User: Which surface does this minibinder cover on its target, a DUF7079 family protein from Aeromonas?

Target: MADQVTTKDLYEALSDIFIDNEVDYAHIASIARHFPLVHVEWVLFEWVAPICCTNGCSPVPPVWSGFQSELLWHDIQALLAKQKNAGLVMRFLFHLRGRCLRRVYADEWRTLSALLALE

Starting binder: SKKAARKALIAAIEKELEDSPGEIDDFIMENFGGNMELFFELVEEAIEEAEDEETYLTAKLVLKFARRLAKKAQ

Here is the predicted structure of the unmutated complex.
């Protein structure tokens, strides 16, 4: 009960990669280790990064709080609905975007995945 | 920083498209029977409807590369 990790917890933890401050990868790993590695990678690059990476979503959270966690969760639900309804061109663009985000954040993913491998 | 992330993303998109120069043509052939005009219209629509910068930048650069390919096909 007290140790149960939720999908919202995963989204919030992964979003920390995109803040301007030093990233606490040990904390992120403590949450992400409860999920399959493939799922963590997919959520990071296909759901969290598109919302958190640049200007088009929550560009700078002045205060990180539970409110931000709920907003992130709702934004991800909206993104999932758009992905499910996307036509062929939009799906092509999403896949290309995902490949590019993996290039840009390769070092961050390597750092996180190395910690997940130790656990 | 966000400025650095934006620059890195633009560079990554350009490199991905340059590394796979046939990908756009293959996609258009497989899904639209080679109808480049339809593809351009749908990408332009995606640019107008984009709600995140990453999708917007990807769509803009895809359109740029696709138009370049179309001109070279003459």
């Amino acid at each position: 009960m007290a140790d149960q990790v939720t999908t919202k917890d995963l989204y919030e933890a992964l979003s920390d990669i995109f803040i301007d401050n030093e990233v606490d990868y040990a904390h992120i790993a403590s949450i992400a280790r409860h999920f399959p590695l493939v799922h963590v990678e997919w959520v990071l690059f296909e759901w969290v990064a598109p919302i958190c990476c640049t200007n088009g979503c929550s560009p700078v959270p002045p205060v990180w709080s539970g409110f931000q966690s709920e907003l992130l969760w709702h934004d991800i639900q909206a993104l999932l609905a758009k992905q499910k309804n996307a036509g062929l061109v939009m799906r092509f663009l999403f896949h290309l975007r995902g490949r590019c985000l993996r290039r840009v954040y390769a070092d961050e993913w390597r750092t996180l995945s190395a910690l997940l491998a130790l656990e | 920083s966000k400025k650095a992330a934006r620059k890195a993303l633009i560079a990554a998109i350009e490199k991905e498209l340059e590394d796979s120069p046939g990908e756009i043509d293959d996609f258009i052939m497989e899904n639209f029977g080679g109808n480049m005009e339809l593809f351009f219209e749908l990408v332009e629509e995606a640019i107008e409807e984009a709600e995140d910068e990453e999708t917007y930048l990807t769509a803009k650069l895809v359109l740029k590369f696709a138009r370049r390919l179309a001109k070279k096909a003459q």

Reply: Mainly a helical face running from target Leu88 to Val104, largely hydrophobic but carrying Arg97, Arg99 and Arg103, plus a patch around target Thr54. All structures and binding outcomes here are computed, not measured. Each round makes swaps in the template, the best binder so far.

User: Does F39Y+E54F leave binding unchanged?

Reply: No, predicted binding drops sharply. In the binder's third helix, Tyr39 loses the contact Phe39 makes with target Val89. In the fourth, Phe54 lies against target Arg97 and Leu101 but gives up glutamate's hydrogen bonds to Thr54. Either loss could matter.

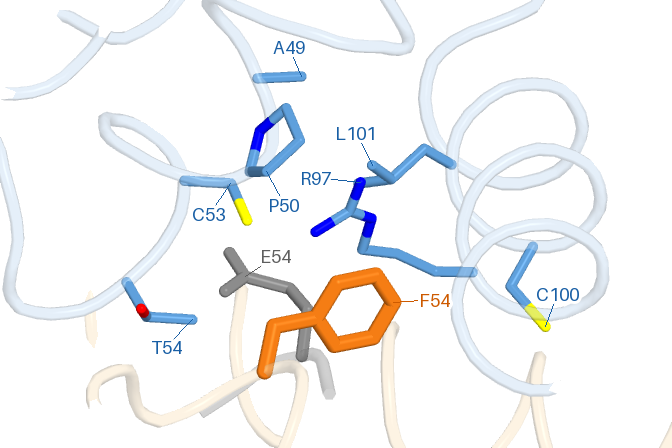
E54F near target Thr54, Arg97 and Leu101, with the old side chain gray, the new one orange and target residues blue. Throughout, dashed lines are the polar contacts of just the one model drawn; a bond that most other predictions lack is treated as absent in the text.

User: True or false: T55M strengthens binding.

Reply: True, predicted binding improves, and this becomes the template. Binder Thr55, in the fourth helix, touches target Met90 and hydrogen-bonds to Arg97. Methionine gives up that bond but reaches target Leu93 and Phe94 as well as Met90. Its long, flexible, nonpolar chain probably suits this oily patch better.

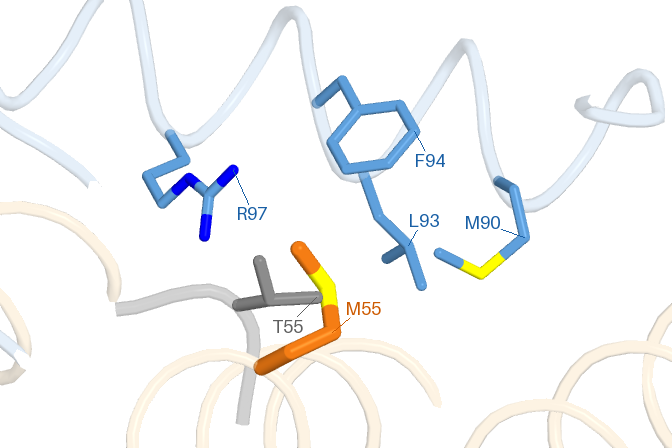
T55M with target Met90, Leu93, Phe94 and Arg97.

User: After L9F+A46K, does the binder attach better?

Reply: No, it is predicted to attach about as before, so the template stays. In the binder's first helix, Phe9 keeps leucine's contacts with target Arg97, Cys100 and Leu101 and adds Val104. In the third, Lys46 rests against target Met90 and Leu93, which alanine only grazes. Contacts lost elsewhere may offset these gains.

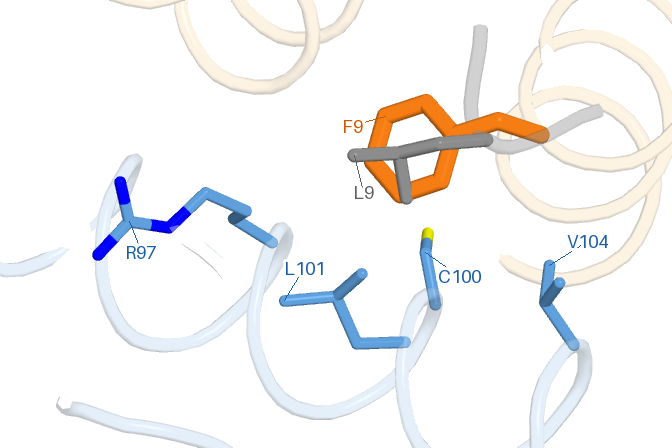
L9F with target Arg97, Cys100, Leu101 and Val104.

User: Does A46V+E53N leave binding the same?

Reply: No, predicted binding falls steeply, and the binder has no reliable placement. In the template, binder Ala46 only brushes target Met90 and Leu93, and binder Glu53 has no lasting partner, so the contacts offer little explanation.

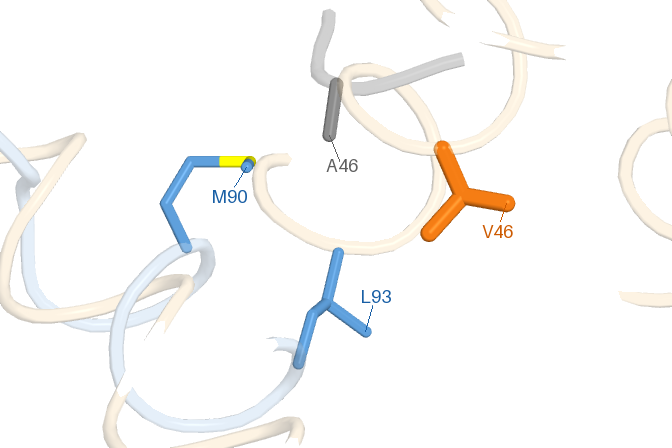
A46V laid onto the template's pose, with target Met90 and Leu93.

User: True or false: L17M strengthens binding.

Reply: False; modelled binding gets much weaker. Binder Leu17, in the first helix, sits against target Leu96, which methionine scarcely reaches. Leucine's branched shape may fit more snugly.

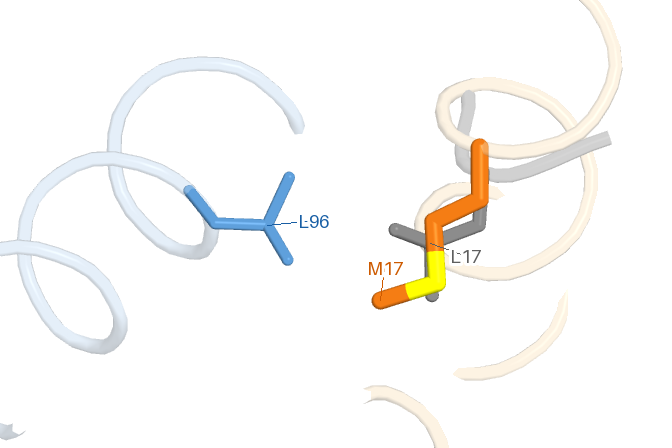
L17M with target Leu96.

User: Does E53D make the binder attach better?

Reply: No, it is predicted to attach far less well. Binder Glu53, in the fourth helix, has no stable target contact, and aspartate only skims target Thr54. Binder Leu9, Ile13 and Phe32 each lose a contact, but why this small change costs so much is unclear.

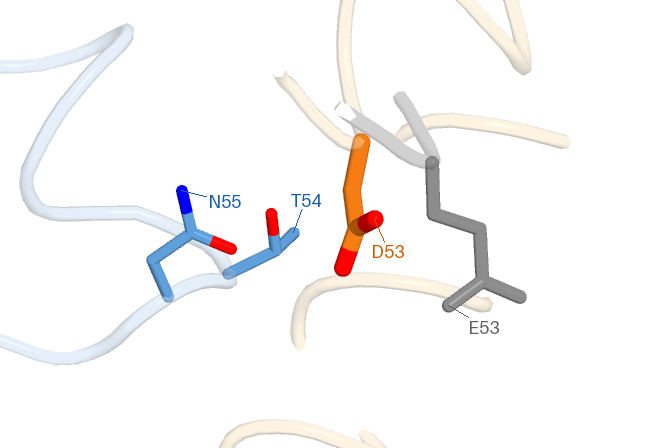
E53D with target Thr54 and Asn55.

User: Is binding unchanged by F32I?

Reply: No, computed binding goes down a long way. Binder Phe32, in the second helix, covers target Leu88 and Val89, while isoleucine merely brushes Leu88. The ring's reach seems necessary to span both.

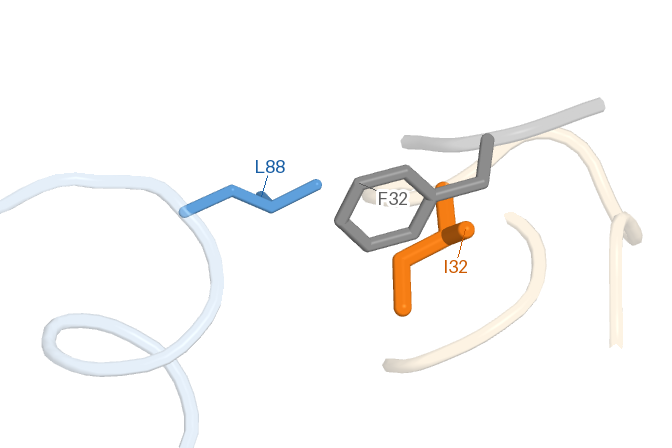
F32I with target Leu88, the old binder laid onto the new pose.

User: True or false: I13P strengthens binding.

Reply: False; predicted binding is far weaker. Binder Ile13 bridges target Leu96 and Cys100, and proline keeps only Cys100. Lacking a backbone amide hydrogen, proline may also distort the first helix.

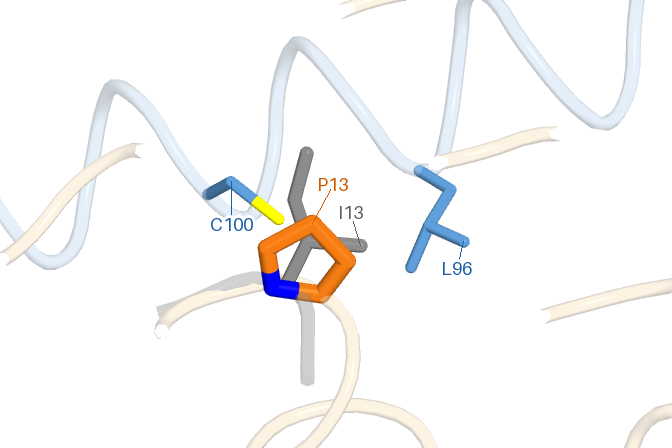
I13P with target Leu96 and Cys100.

User: With N31L, does the binder attach better?

Reply: No, it attaches much less well in the prediction. Binder Asn31, in the second helix, rests on target Leu88. Leucine might seem a natural partner, yet it makes no lasting contact and the binder sits differently. The contacts do not reveal why.

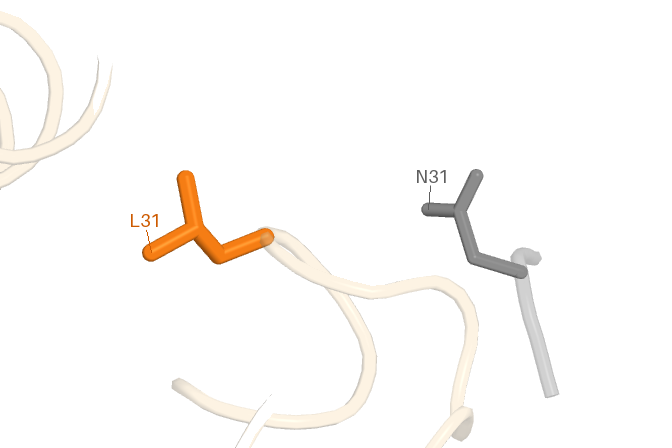
N31L, the old binder laid onto the new pose, with no target residue close enough to draw.

User: Does A5F+A12L leave binding unchanged?

Reply: No, predicted binding plunges, with no dependable pose. In the first helix, binder Ala5 lightly touches target Cys53 and Tyr105, and binder Ala12 grazes target Cys100 and Val104. Added bulk may crowd this helix away, though neither swap can be blamed individually.

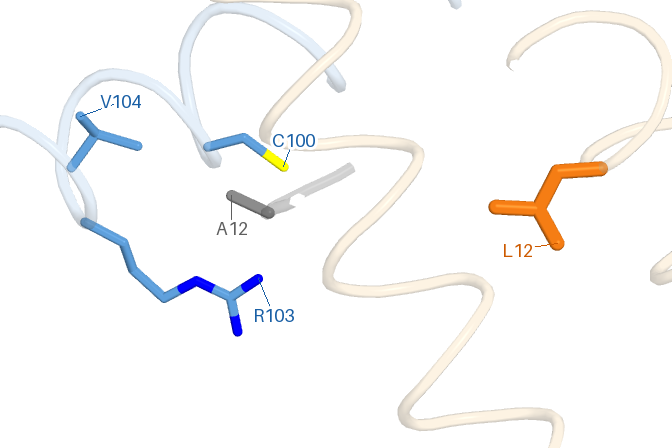
A12L laid onto the template's pose, with target Cys100, Arg103 and Val104.

User: True or false: F39Y alone strengthens binding.

Reply: False; predicted binding weakens greatly. Binder Phe39 leans on target Val89, whereas tyrosine only skims Val89 and Phe92. The added hydroxyl probably suits these nonpolar surroundings poorly, and could account for much of the first round's loss.

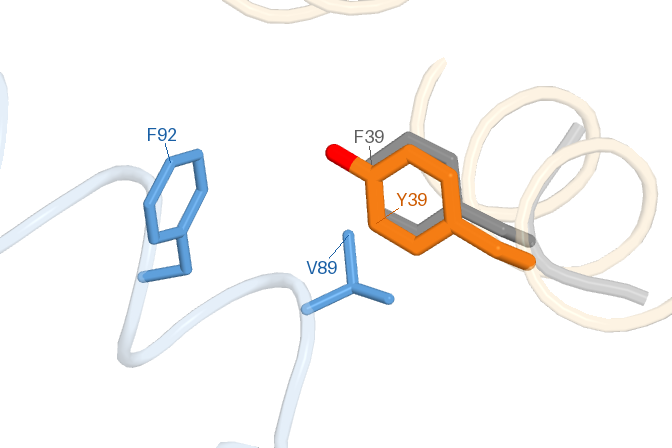
F39Y with target Val89 and Phe92.

User: Does the binder attach better after E54H?

Reply: No, it is expected to attach less well. Histidine keeps glutamate's contact with target Thr54 and adds Cys53, but binder Leu9 loses target Arg97 and Cys100. The ring may disturb the seating of the first helix.

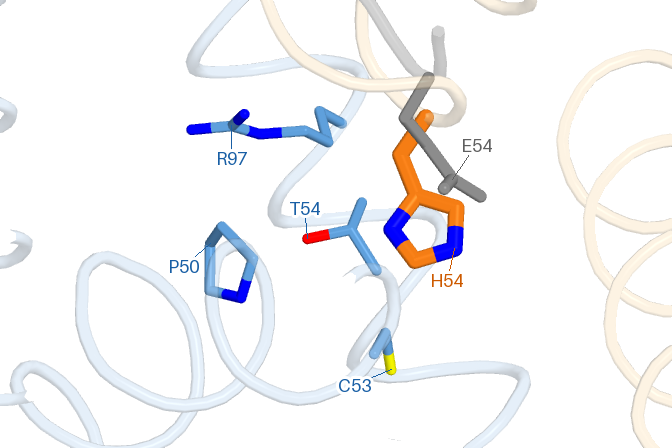
E54H with target Pro50, Cys53, Thr54 and Arg97.

User: Does A8W leave binding as it is?

Reply: No, modelled binding drops heavily. Binder Ala8, in the first helix, hardly meets target Val104. Tryptophan makes fuller contact, but binder Leu9 loses target Arg97, suggesting that the bulk hinders its neighbour's fit.

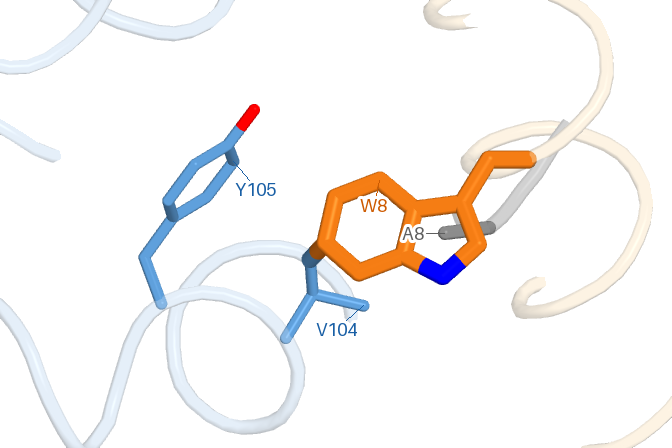
A8W with target Val104 and Tyr105.

User: True or false: I13W strengthens binding.

Reply: False; predicted binding is much weaker. The binder takes another pose, with Trp13 on target Val89 instead of Leu96 and Cys100. As with proline, the likely problem is losing isoleucine's fit across that pair.

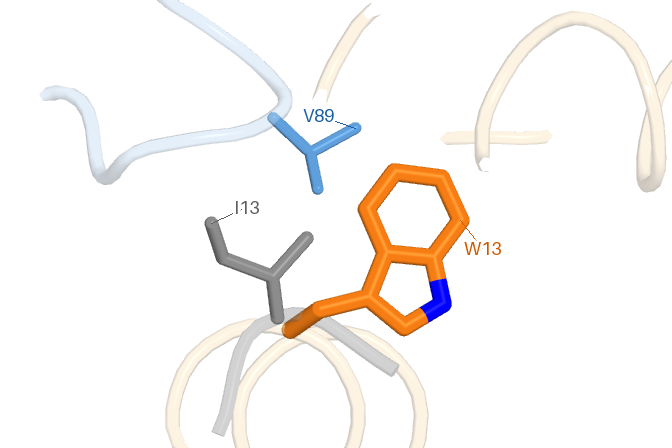
I13W with target Val89, the old binder laid onto the new pose.

User: After L42F+E54D, does the binder attach better?

Reply: Yes, it is predicted to attach better, and both swaps join the template. In the binder's third helix, Phe42 keeps leucine's contact with target Val89, offering a broader nonpolar surface. The shorter Asp54 hydrogen-bonds to target Thr54, which Glu54 only touches in the preceding template. Binder Lys2, Ala5 and Arg6 also gain contacts with target Gly56, Cys53 and Thr54, respectively. Closer seating there may explain the gain, but neither swap is tested alone.

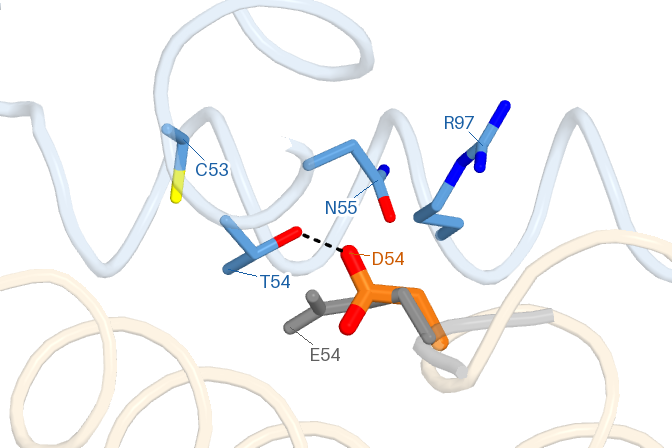
E54D with target Cys53, Thr54, Asn55 and Arg97.

User: Does I13A+D54L leave binding unchanged?

Reply: No, predicted binding falls sharply. Binder Ala13 loses target Leu96 and scarcely reaches Cys100. Binder Leu54 trades the hydrogen bond to target Thr54 for contact with Arg97 and Leu101, and binder Lys2, Ala5 and Arg6 lose holds nearby. Both swaps could contribute.

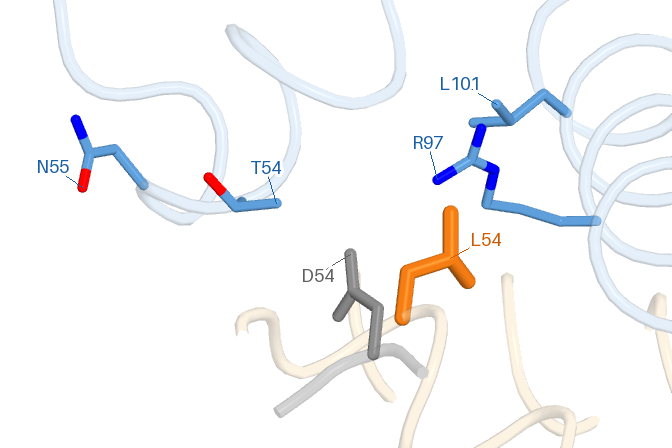
D54L with target Thr54, Asn55, Arg97 and Leu101.

User: True or false: L9F alone strengthens binding.

Reply: False; computed binding gets weaker. Binder Phe9 meets the same target Arg97, Cys100 and Leu101 as leucine, while binder Lys2, Ala5 and Arg6 lose contacts around target Thr54. The ring may nudge the first helix, which could matter more now than in the third round, before those contacts form.

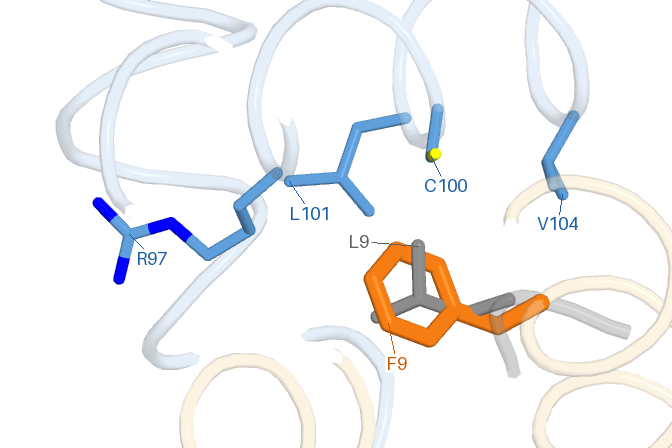
L9F with target Arg97, Cys100, Leu101 and Val104.

User: Does A5L+D54L make the binder attach better?

Reply: No, predicted attachment is about the same, and the template stands. Binder Leu5 touches target Cys53, as alanine does. Binder Leu54 loses the hydrogen bond but contacts target Thr54, Arg97 and Leu101, perhaps compensating, and binder Asp19 gains a salt bridge to target Arg103. Leucine at 54 is thus tolerable here, casting suspicion on I13A in the earlier pairing.

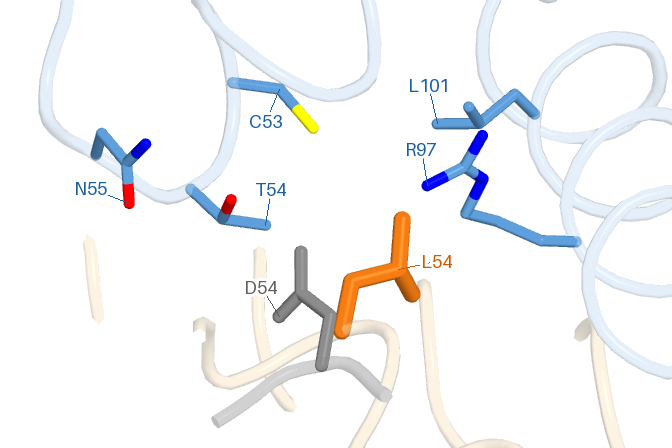
D54L with target Cys53, Thr54, Asn55, Arg97 and Leu101.

User: Is binding unchanged with A8V?

Reply: No, predicted binding goes far down. Valine loses even alanine's light touch on target Val104, the pose shifts, and binder Lys2, Ala5 and Arg6 lose contacts around target Thr54. Together with tryptophan, this suggests little room at position 8.

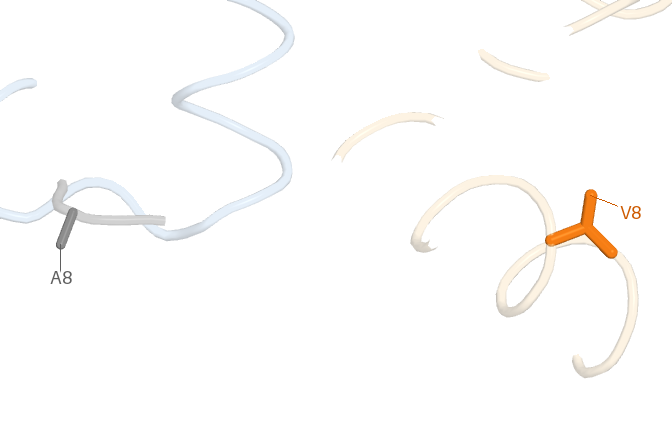
A8V, the old binder laid onto the new pose, with no target residue close enough to draw.

User: Which design is best overall?

Reply: The one carrying L42F+E54D+T55M, which is predicted to bind far better than the start, with a confidently modelled interface.

Final binder: SKKAARKALIAAIEKELEDSPGEIDDFIMENFGGNMELFFEFVEEAIEEAEDEDMYLTAKLVLKFARRLAKKAQ

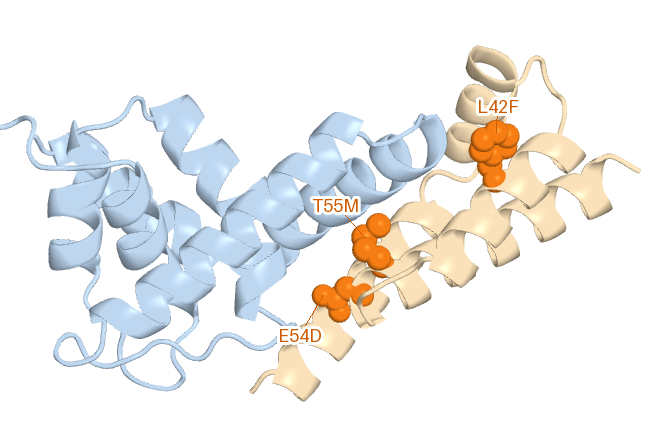
The final complex, target pale blue and binder pale orange, with side chains that differ from the start as orange spheres.

User: What does this target want from a binder?

Reply: The predictions favor closely fitted nonpolar side chains along its helical face. Binder Leu9, Ile13 and Leu17 cover the stretch from target Leu96 to Leu101, binder Phe27, Phe32, Phe39 and Phe42 gather around target Val89, and binder Met55 reaches target Leu93 and Phe94.

Polar contacts border this core. Binder Asp54 hydrogen-bonds to target Thr54, with binder Lys2 and Arg6 gripping nearby backbone. Binder Glu16 and Glu23 form salt bridges with target arginines, and binder Glu51 with target Lys82, though those acids go untested.

The predictions also favor keeping binder Ala8, Asn31 and Glu53. They argue against proline or large size changes at binder position 13, methionine at 17, isoleucine at 32, a hydroxyl at 39, and rings at 9 or 54. A bulkier side chain that gains a contact can still cost others along the interface.